# An antibody Fv against a Clostridioides difficile ribosomal protein

The binder covers a surface of this Clostridioides difficile ribosomal protein formed by a short strand, its neighbouring loops and the helix near the C-terminus. All structures and binding effects described here are computed predictions, not measurements.

Target sequence: MSGDDSTLLDLKKGKVNLILIAEDASNNTKKLFKDKSTFRNIPYLFFSTKEEIGFAIGKSPRAVVGIKDENFSKKIIELIEI

Starting Fv: VH: DVQLVESGGGLVQPGGSRKLSCSASGFTFSDSNMHWVRQAPEKGLEWVAYIIRRGRGDYYADTVKGRFTISRDDPKNTLFLQMTSLRSEDTAMYYCVRIHITRDDRQSWFWGQGTTLTVSS VL: DIVMTQATSSVPVTPGESVSISCRSSKSLLYSDGKNDLYWFLQRPGQSPQLLIYRASNRASGVPDRFSGSGSGTAFTLTISRLEAEDVGVYYCMQRRLVRYTFGAGTKLELK

Computed backbone of the complex, before any changes:
Amino acid sequence: MSGDDSTLLDLKKGKVNLILIAEDASNNTKKLFKDKSTFRNIPYLFFSTKEEIGFAIGKSPRAVVGIKDENFSKKIIELIEI
Amino acid sequence: DVQLVESGGGLVQPGGSRKLSCSASGFTFSDSNMHWVRQAPEKGLEWVAYIIRRGRGDYYADTVKGRFTISRDDPKNTLFLQMTSLRSEDTAMYYCVRIHITRDDRQSWFWGQGTTLTVSS
Amino acid sequence: DIVMTQATSSVPVTPGESVSISCRSSKSLLYSDGKNDLYWFLQRPGQSPQLLIYRASNRASGVPDRFSGSGSGTAFTLTISRLEAEDVGVYYCMQRRLVRYTFGAGTKLELK
Repeated sequence: MSGDDSTLLDLKKGKVNLILIAEDASNNTKKLFKDKSTFRNIPYLFFSTKEEIGFAIGKSPRAVVGIKDENFSKKIIELIEI
Repeated sequence: DVQLVESGGGLVQPGGSRKLSCSASGFTFSDSNMHWVRQAPEKGLEWVAYIIRRGRGDYYADTVKGRFTISRDDPKNTLFLQMTSLRSEDTAMYYCVRIHITRDDRQSWFWGQGTTLTVSS
Repeated sequence: DIVMTQATSSVPVTPGESVSISCRSSKSLLYSDGKNDLYWFLQRPGQSPQLLIYRASNRASGVPDRFSGSGSGTAFTLTISRLEAEDVGVYYCMQRRLVRYTFGAGTKLELK
């Protein structure tokens, strides 16, 4: 899932297990999604670039991606621990 | 070689604030994810928070969300836990923890000696 | 959150015997990669916890082969063969299946 409005809606619904925020996202976007993630106590990670994230999900560049799958979220966190 | 030394505990009144520190050596601190884990005599071990290398993420236990802030000073090899609105149930030994995982999933966990926080009225 | 249960709080032991400690989780710890995210720690008196077993059955570096872990899903066992006096202390199981990892209440091994 991607896009600021779609991710924000899913955060409000409690559907997201991990938020990925592109490192080259605007400071406003970084703050917004960090603050929303923290308020909902959902893990977040500054990771990669908008272009790389978009490519990985088969879409245009994306500043924010919400990961809904608990297993995939855990695997991403584990890779960061390496 | 890996050393983690916590400090900053002590006696604090309910509602008070305290900042814990953890001095790290023997590894590249800026490349490491760091954790705080606490242990209360009657509540056992509880994970408190983590911070991703270079400050690229953090996450908190529900019991401390909104009251505790984990942070790091990578040039000084120091991990912090800023605690506010302290409650009696925050009384515990606080451990700084480094988890090291290799690409083939071999794991090493390094714990400091701990620093004791007592929240008492 | 995943609740970790160690039903036995204390086990009196004698050096040389074999001892098993049980741990159950409220949710399966088996991940899609076939690994169980179950960990065992030992805390000796006056010391910080030390990792014994990761991913249910792998010994951490420096851990003697008398320690072995087994189990899958929701039920796990730590077995200590030929127990030595230095093995006394409190044994904790822990899950990392979720990012919010949680510990069992501990099982204390103490000399008879």

Numbering is sequential along each chain and follows no antibody scheme. Binder residues are labelled heavy-chain or light-chain, and unlabelled residues belong to the target. Each step edits the template, the best design up to that point.

## CDR-H2 and the target strand

Step 1, heavy-chain Tyr50 to Phe with heavy-chain Arg56 to Ser, is predicted to lower affinity sharply. In the template, the tyrosine only grazes Pro43 and Ile77, while the arginine forms a salt bridge with Glu23 and pairs its backbone with that of Phe46. Serine cannot supply that charge, which may matter, but the variant has no reliable pose to inspect.

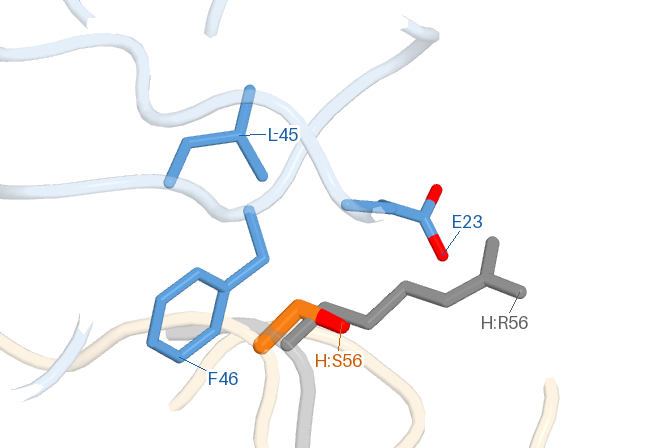
Heavy-chain Arg56 to Ser near Glu23, Leu45 and Phe46, with the old side chain gray, the new one orange and target residues blue. Each close-up shows one of several predicted models, with close polar atoms joined by dashes; the discussion ignores those that don't recur across predictions.

In step 2, the predicted outcome for heavy-chain Gly55 to Ser with heavy-chain Arg56 to Lys is a gain. Lysine keeps the Glu23 salt bridge and the Phe46 backbone bond, and serine, like glycine, only brushes Phe46. These unchanged contacts do not explain the improvement. Both edits enter the template.

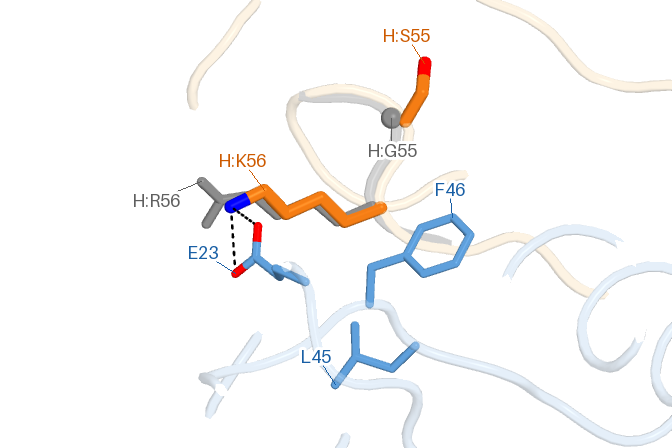
Heavy-chain Arg56 to Lys and Gly55 to Ser near Glu23, Leu45 and Phe46.

Step 3 introduces heavy-chain Asn33 to Thr and heavy-chain Tyr59 to Val, and predicted affinity worsens. Threonine packs against Glu81, which asparagine scarcely reached. The tyrosine, however, lay across Asn41, Ile42 and Pro43 and hydrogen-bonded to the Asn41 backbone, whereas valine retains only Pro43. The smaller side chain may leave too much of this loop uncovered.

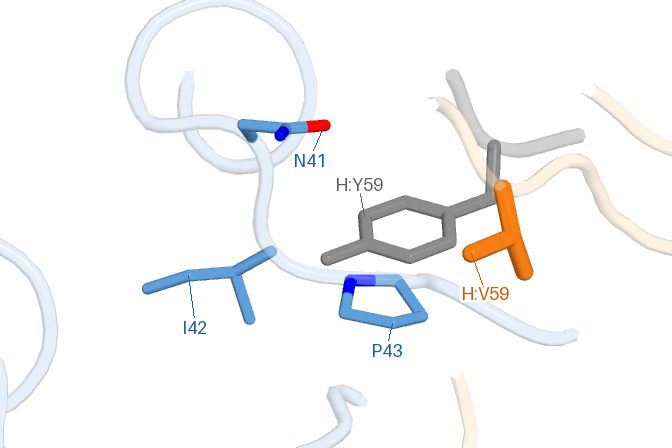
Heavy-chain Tyr59 to Val beside Asn41, Ile42 and Pro43.

## Loops along the C-terminal helix

In step 4, heavy-chain Asn33 to Tyr with light-chain Leu98 to Arg makes predicted binding much weaker. The asparagine sat at the edge of Ile80 and Glu81, and the leucine rested against Glu70. Both replacements are larger and might crowd the helix, although no dependable pose emerges to confirm this.

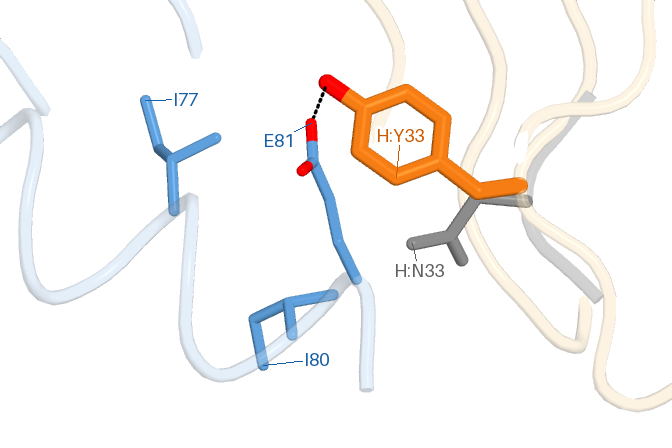
Heavy-chain Asn33 to Tyr near Ile77, Ile80 and Glu81.

The step 5 mutant, heavy-chain Gly57 to Ala with light-chain Tyr31 to Arg, is expected to bind less avidly than the template. Alanine packs against Tyr44 and Leu45, where glycine hardly met Tyr44, but heavy-chain Ile52 loses Leu45 and Ile80. Arginine gains a salt bridge with Glu78 at the cost of the tyrosine's packing on Asn71 and Lys75 and its bond to the Asn71 backbone. The new charge pair apparently does not offset the pair's costs.

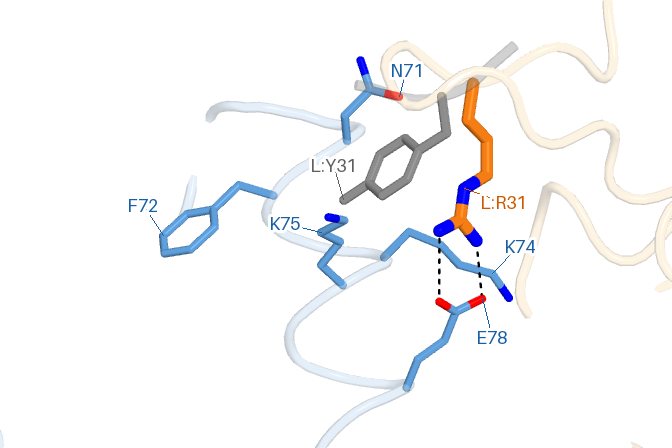
Light-chain Tyr31 to Arg near Asn71, Lys74, Lys75 and Glu78.

As far as predicted binding goes, step 6, heavy-chain Gly57 to Val with light-chain Arg96 to Ser, is highly detrimental. The variant cannot be placed with confidence. Serine forfeits the arginine's salt bridge with Glu81, and branched valine may fit poorly where glycine sat beside Tyr44.

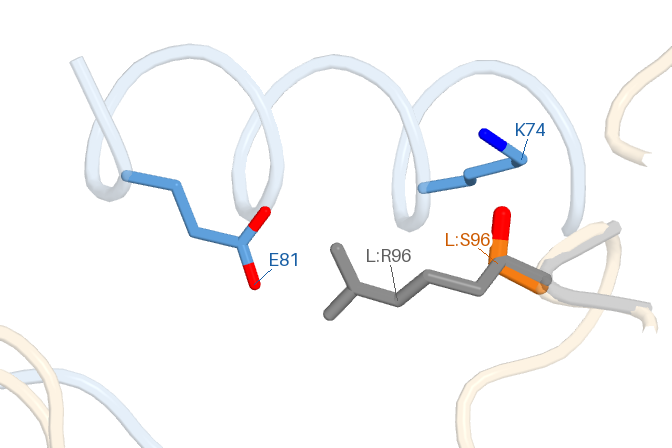
Light-chain Arg96 to Ser near Lys74 and Glu81, with the variant laid onto the earlier design's pose.

Step 7, heavy-chain Asn33 to Ser with heavy-chain Lys56 to Arg, is modelled as affinity-lowering. Serine stays as marginal to Ile80 and Glu81 as asparagine was, and arginine keeps the lysine's bonds to Glu23 and Phe46. The contacts offer no clear cause. A preference for lysine would agree with step 2, but neither step isolates it.

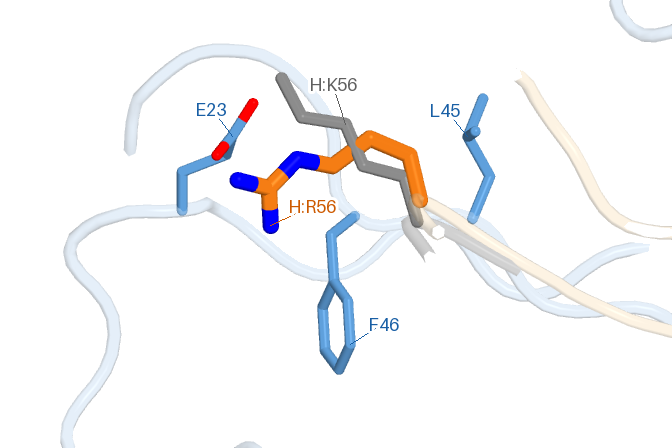
Heavy-chain Lys56 to Arg near Glu23, Leu45 and Phe46.

For step 8, heavy-chain His100 to Glu with light-chain Arg97 to Tyr, the computed outcome against the template is a gain. Heavy-chain position 100 makes no persistent target contact with either side chain. The arginine hydrogen-bonded to Asn71, whereas tyrosine both packs on and hydrogen-bonds to Glu70, a plausible benefit of a ring bearing a hydroxyl. Elsewhere, heavy-chain Asn33 and heavy-chain Tyr50 gain hydrogen bonds to Glu81, while heavy-chain Ile52 loses its packing. The credit cannot be divided, and both edits join the template.

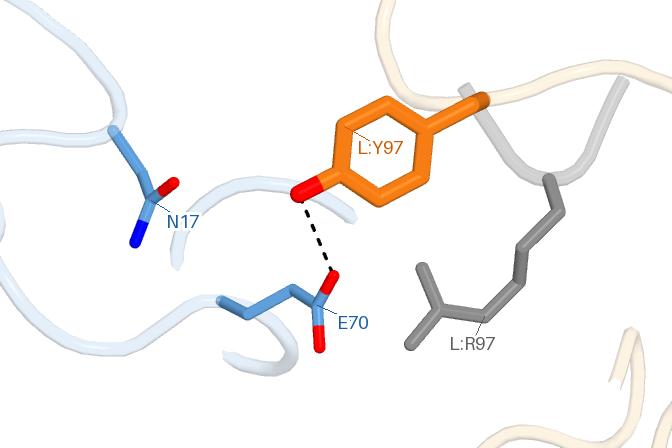
Light-chain Arg97 to Tyr near Asn17 and Glu70, with the old binder laid onto the new pose.

## Contacts around Tyr44 and Glu81

Step 9 introduces heavy-chain Ser55 to Tyr and heavy-chain Tyr59 to Asn, and modelled affinity falls. The new tyrosine engages Phe46 no more than serine did. In the current template, heavy-chain Tyr59 packs on Pro43 and Tyr44 and bonds to the Tyr44 backbone. Asparagine holds none of these contacts, again suggesting a need for a large ring.

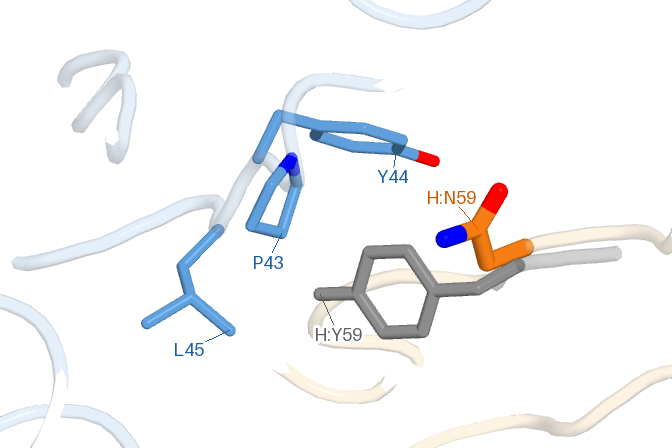
Heavy-chain Tyr59 to Asn beside Pro43, Tyr44 and Leu45.

In step 10, heavy-chain Asn33 to Met with light-chain Arg55 to His makes predicted binding far weaker. Methionine still packs on Glu81 but drops the asparagine's bond to its backbone. Histidine, shorter and mostly uncharged, escapes the arginine's proximity to the like-charged Lys74 but loses its salt bridge with Glu78. The lost polar links probably outweigh that relief.

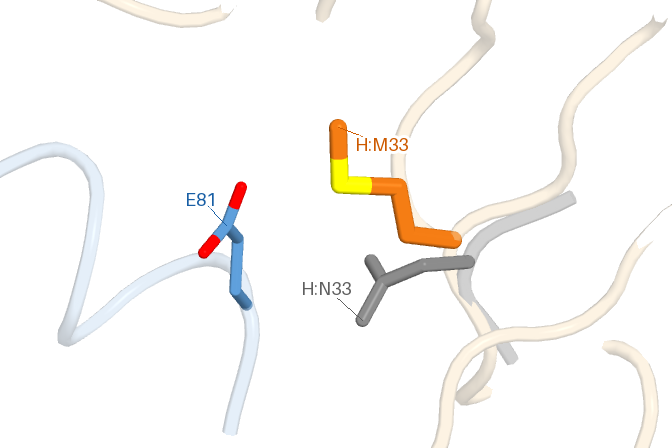
Heavy-chain Asn33 to Met beside Glu81.

The step 11 mutant, heavy-chain Asp58 to Trp with light-chain Arg96 to Leu, is expected to bind much less avidly. Tryptophan replaces the aspartate's Lys34 salt bridge and Tyr44 hydrogen bonds with packing alone. Leucine loses the arginine's salt bridge to Glu81 and makes no lasting contact. Hydrophobic side chains seem poor substitutes for these charge pairs, though either edit could dominate.

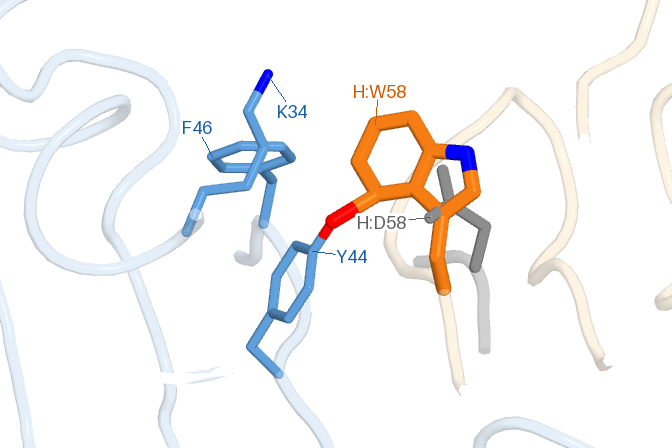
Heavy-chain Asp58 to Trp near Lys34, Tyr44 and Phe46.

For predicted binding, step 12, heavy-chain Asn33 to Arg with heavy-chain Lys56 to Met, is detrimental. Arginine trades the asparagine's bond to the Glu81 backbone for a salt bridge with that residue. Methionine keeps the lysine's Phe46 backbone bond and Ile80 packing and adds Leu45 and Phe47, but cannot pair with Glu23. As in step 1, removal of that charge may contribute.

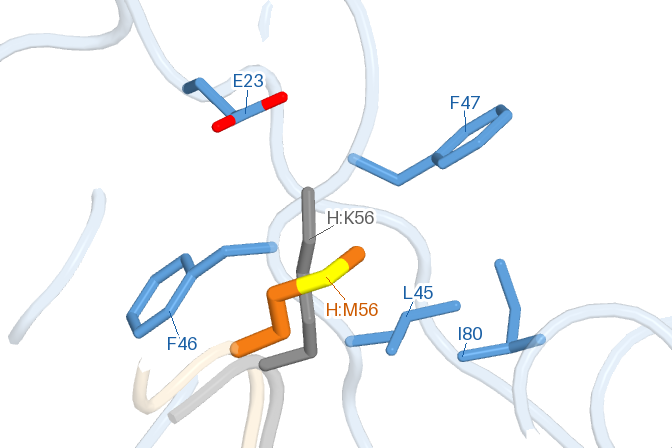
Heavy-chain Lys56 to Met among Glu23, Leu45, Phe46, Phe47 and Ile80.

Step 13, heavy-chain Arg53 to Asn with heavy-chain Gly57 to Asp, is modelled as strongly affinity-lowering. Asparagine gives up the arginine's bonds to the Ile80 and Ile82 backbones. Aspartate, unlike glycine, packs on Tyr44 and Leu45 and bonds to the Phe46 backbone, while neighbouring heavy-chain Lys56 loses both Glu23 and Phe46. The added side chain may displace the loop from the strand.

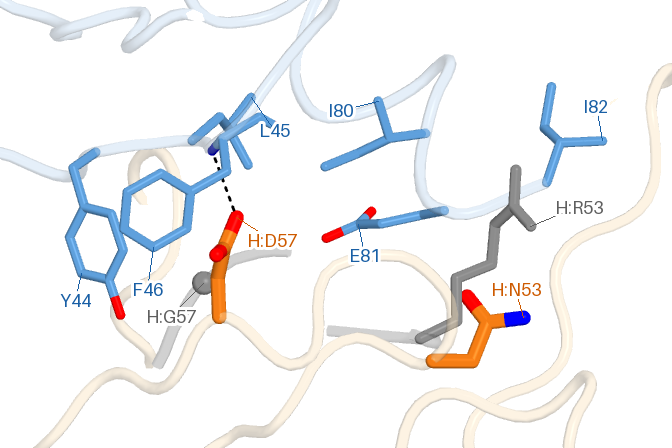
Heavy-chain Gly57 to Asp and Arg53 to Asn near Tyr44, Leu45, Phe46, Ile80, Glu81 and Ile82.

In step 14, the predicted outcome for heavy-chain Tyr50 to Gly with heavy-chain Arg53 to Asn is roughly a wash. Glycine drops the tyrosine's packing and hydrogen bond to Glu81, and asparagine keeps the bond to the Ile80 backbone but loses Ile82. A new salt bridge from light-chain Asp33 to Lys75 may compensate. Tolerance of asparagine here points to heavy-chain Gly57 to Asp as the likelier problem in step 13. The template is unchanged.

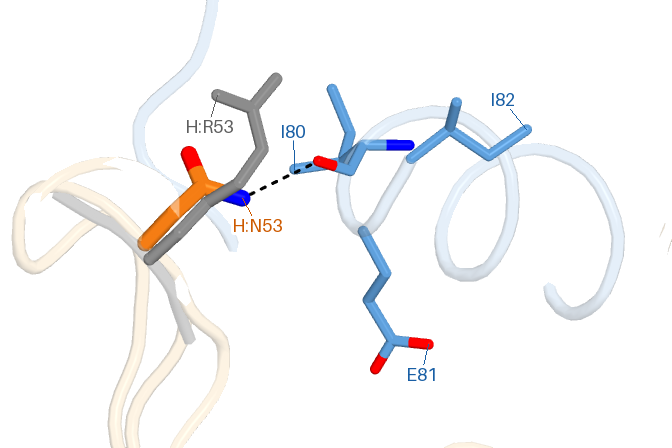
Heavy-chain Arg53 to Asn near Ile80, Glu81 and Ile82.

## The Pro43 patch and the start of the helix

Step 15 introduces heavy-chain Tyr59 to Pro and light-chain Tyr97 to Phe, and computed affinity worsens greatly. Proline loses the tyrosine's hold on Pro43 and Tyr44 and may also distort the backbone. Phenylalanine still packs on Glu70 but lacks the hydroxyl needed for the hydrogen bond. Both losses could contribute.

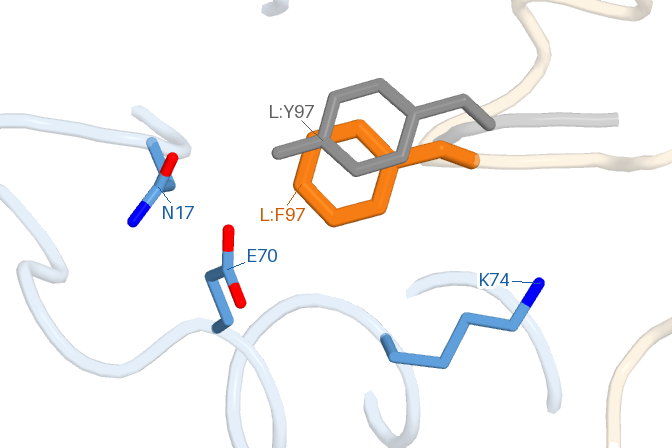
Light-chain Tyr97 to Phe near Asn17, Glu70 and Lys74.

In step 16, heavy-chain Gln107 to Pro with light-chain Tyr31 to Arg makes predicted binding much weaker. Neither glutamine nor proline contacts the target steadily, so any effect there is presumably indirect. Arginine again pairs with Glu78, replacing the tyrosine's packing on Lys74. Meanwhile, light-chain Lys27 loses Glu70 and light-chain Ser32 loses Asn71, suggesting that CDR-L1 is unsettled.

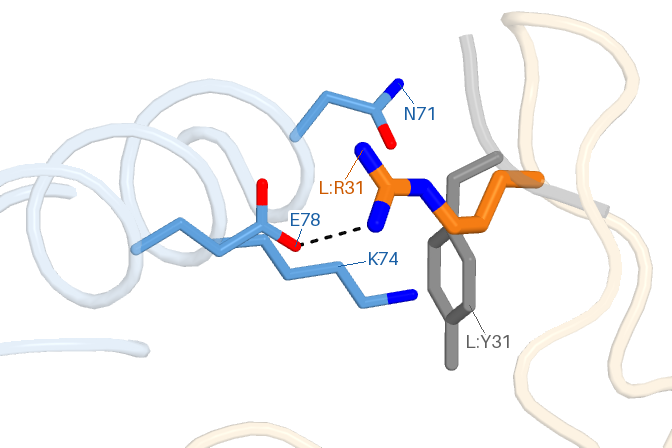
Light-chain Tyr31 to Arg near Asn71, Lys74 and Glu78.

The step 17 mutant, heavy-chain Tyr59 to Trp with light-chain Leu98 to Tyr, is expected to bind about as well as the template. Tryptophan keeps Pro43 and exchanges Tyr44 for Leu45 and Ile77. The new tyrosine retains the leucine's packing on Pro43, Ser73, Lys74 and Ile77, and adds Glu70 and a bond to the Asn17 backbone. Heavy-chain Asp58 loses its Lys34 salt bridge, perhaps cancelling these additions. Neither edit is retained.

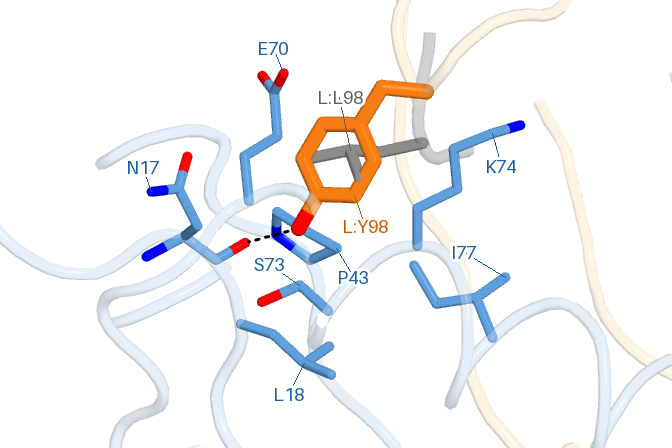
Light-chain Leu98 to Tyr among Asn17, Pro43, Glu70, Ser73, Lys74 and Ile77.

## The whole interface

The best design is that of step 8, carrying heavy-chain Gly55 to Ser, Arg56 to Lys and His100 to Glu, plus light-chain Arg97 to Tyr. It is predicted to bind far better than the starting Fv, with moderate confidence in the modelled interface.

Final Fv: VH: DVQLVESGGGLVQPGGSRKLSCSASGFTFSDSNMHWVRQAPEKGLEWVAYIIRRSKGDYYADTVKGRFTISRDDPKNTLFLQMTSLRSEDTAMYYCVRIEITRDDRQSWFWGQGTTLTVSS VL: DIVMTQATSSVPVTPGESVSISCRSSKSLLYSDGKNDLYWFLQRPGQSPQLLIYRASNRASGVPDRFSGSGSGTAFTLTISRLEAEDVGVYYCMQRYLVRYTFGAGTKLELK

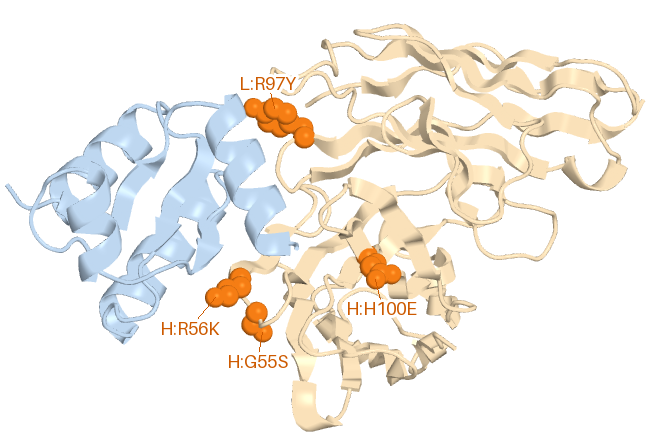
The final complex, with the target pale blue, the binder pale orange and side chains that differ from the start as orange spheres.

Because all edits come in pairs, preferences at single positions remain inferences. The predictions favor complementary charges: heavy-chain Lys56 against Glu23, heavy-chain Asp58 against Lys34, light-chain Arg55 against Glu78 and light-chain Arg96 against Glu81. They also favor a large aromatic at heavy-chain position 59 over Pro43, and leucine or tyrosine at light-chain position 98 against Ile77. Light-chain Tyr31 supplies a ring along the helix, and light-chain Tyr97 offers both ring and hydroxyl to Glu70.

Heavy-chain Asn33 and heavy-chain Gly57 are best left alone, since every variant replacing either is predicted to bind less well. Heavy-chain positions 50 and 53 appear more tolerant. The predictions argue against neutralizing the charge pairs, shrinking heavy-chain Tyr59, or giving up the packing of light-chain Tyr31 for another salt bridge.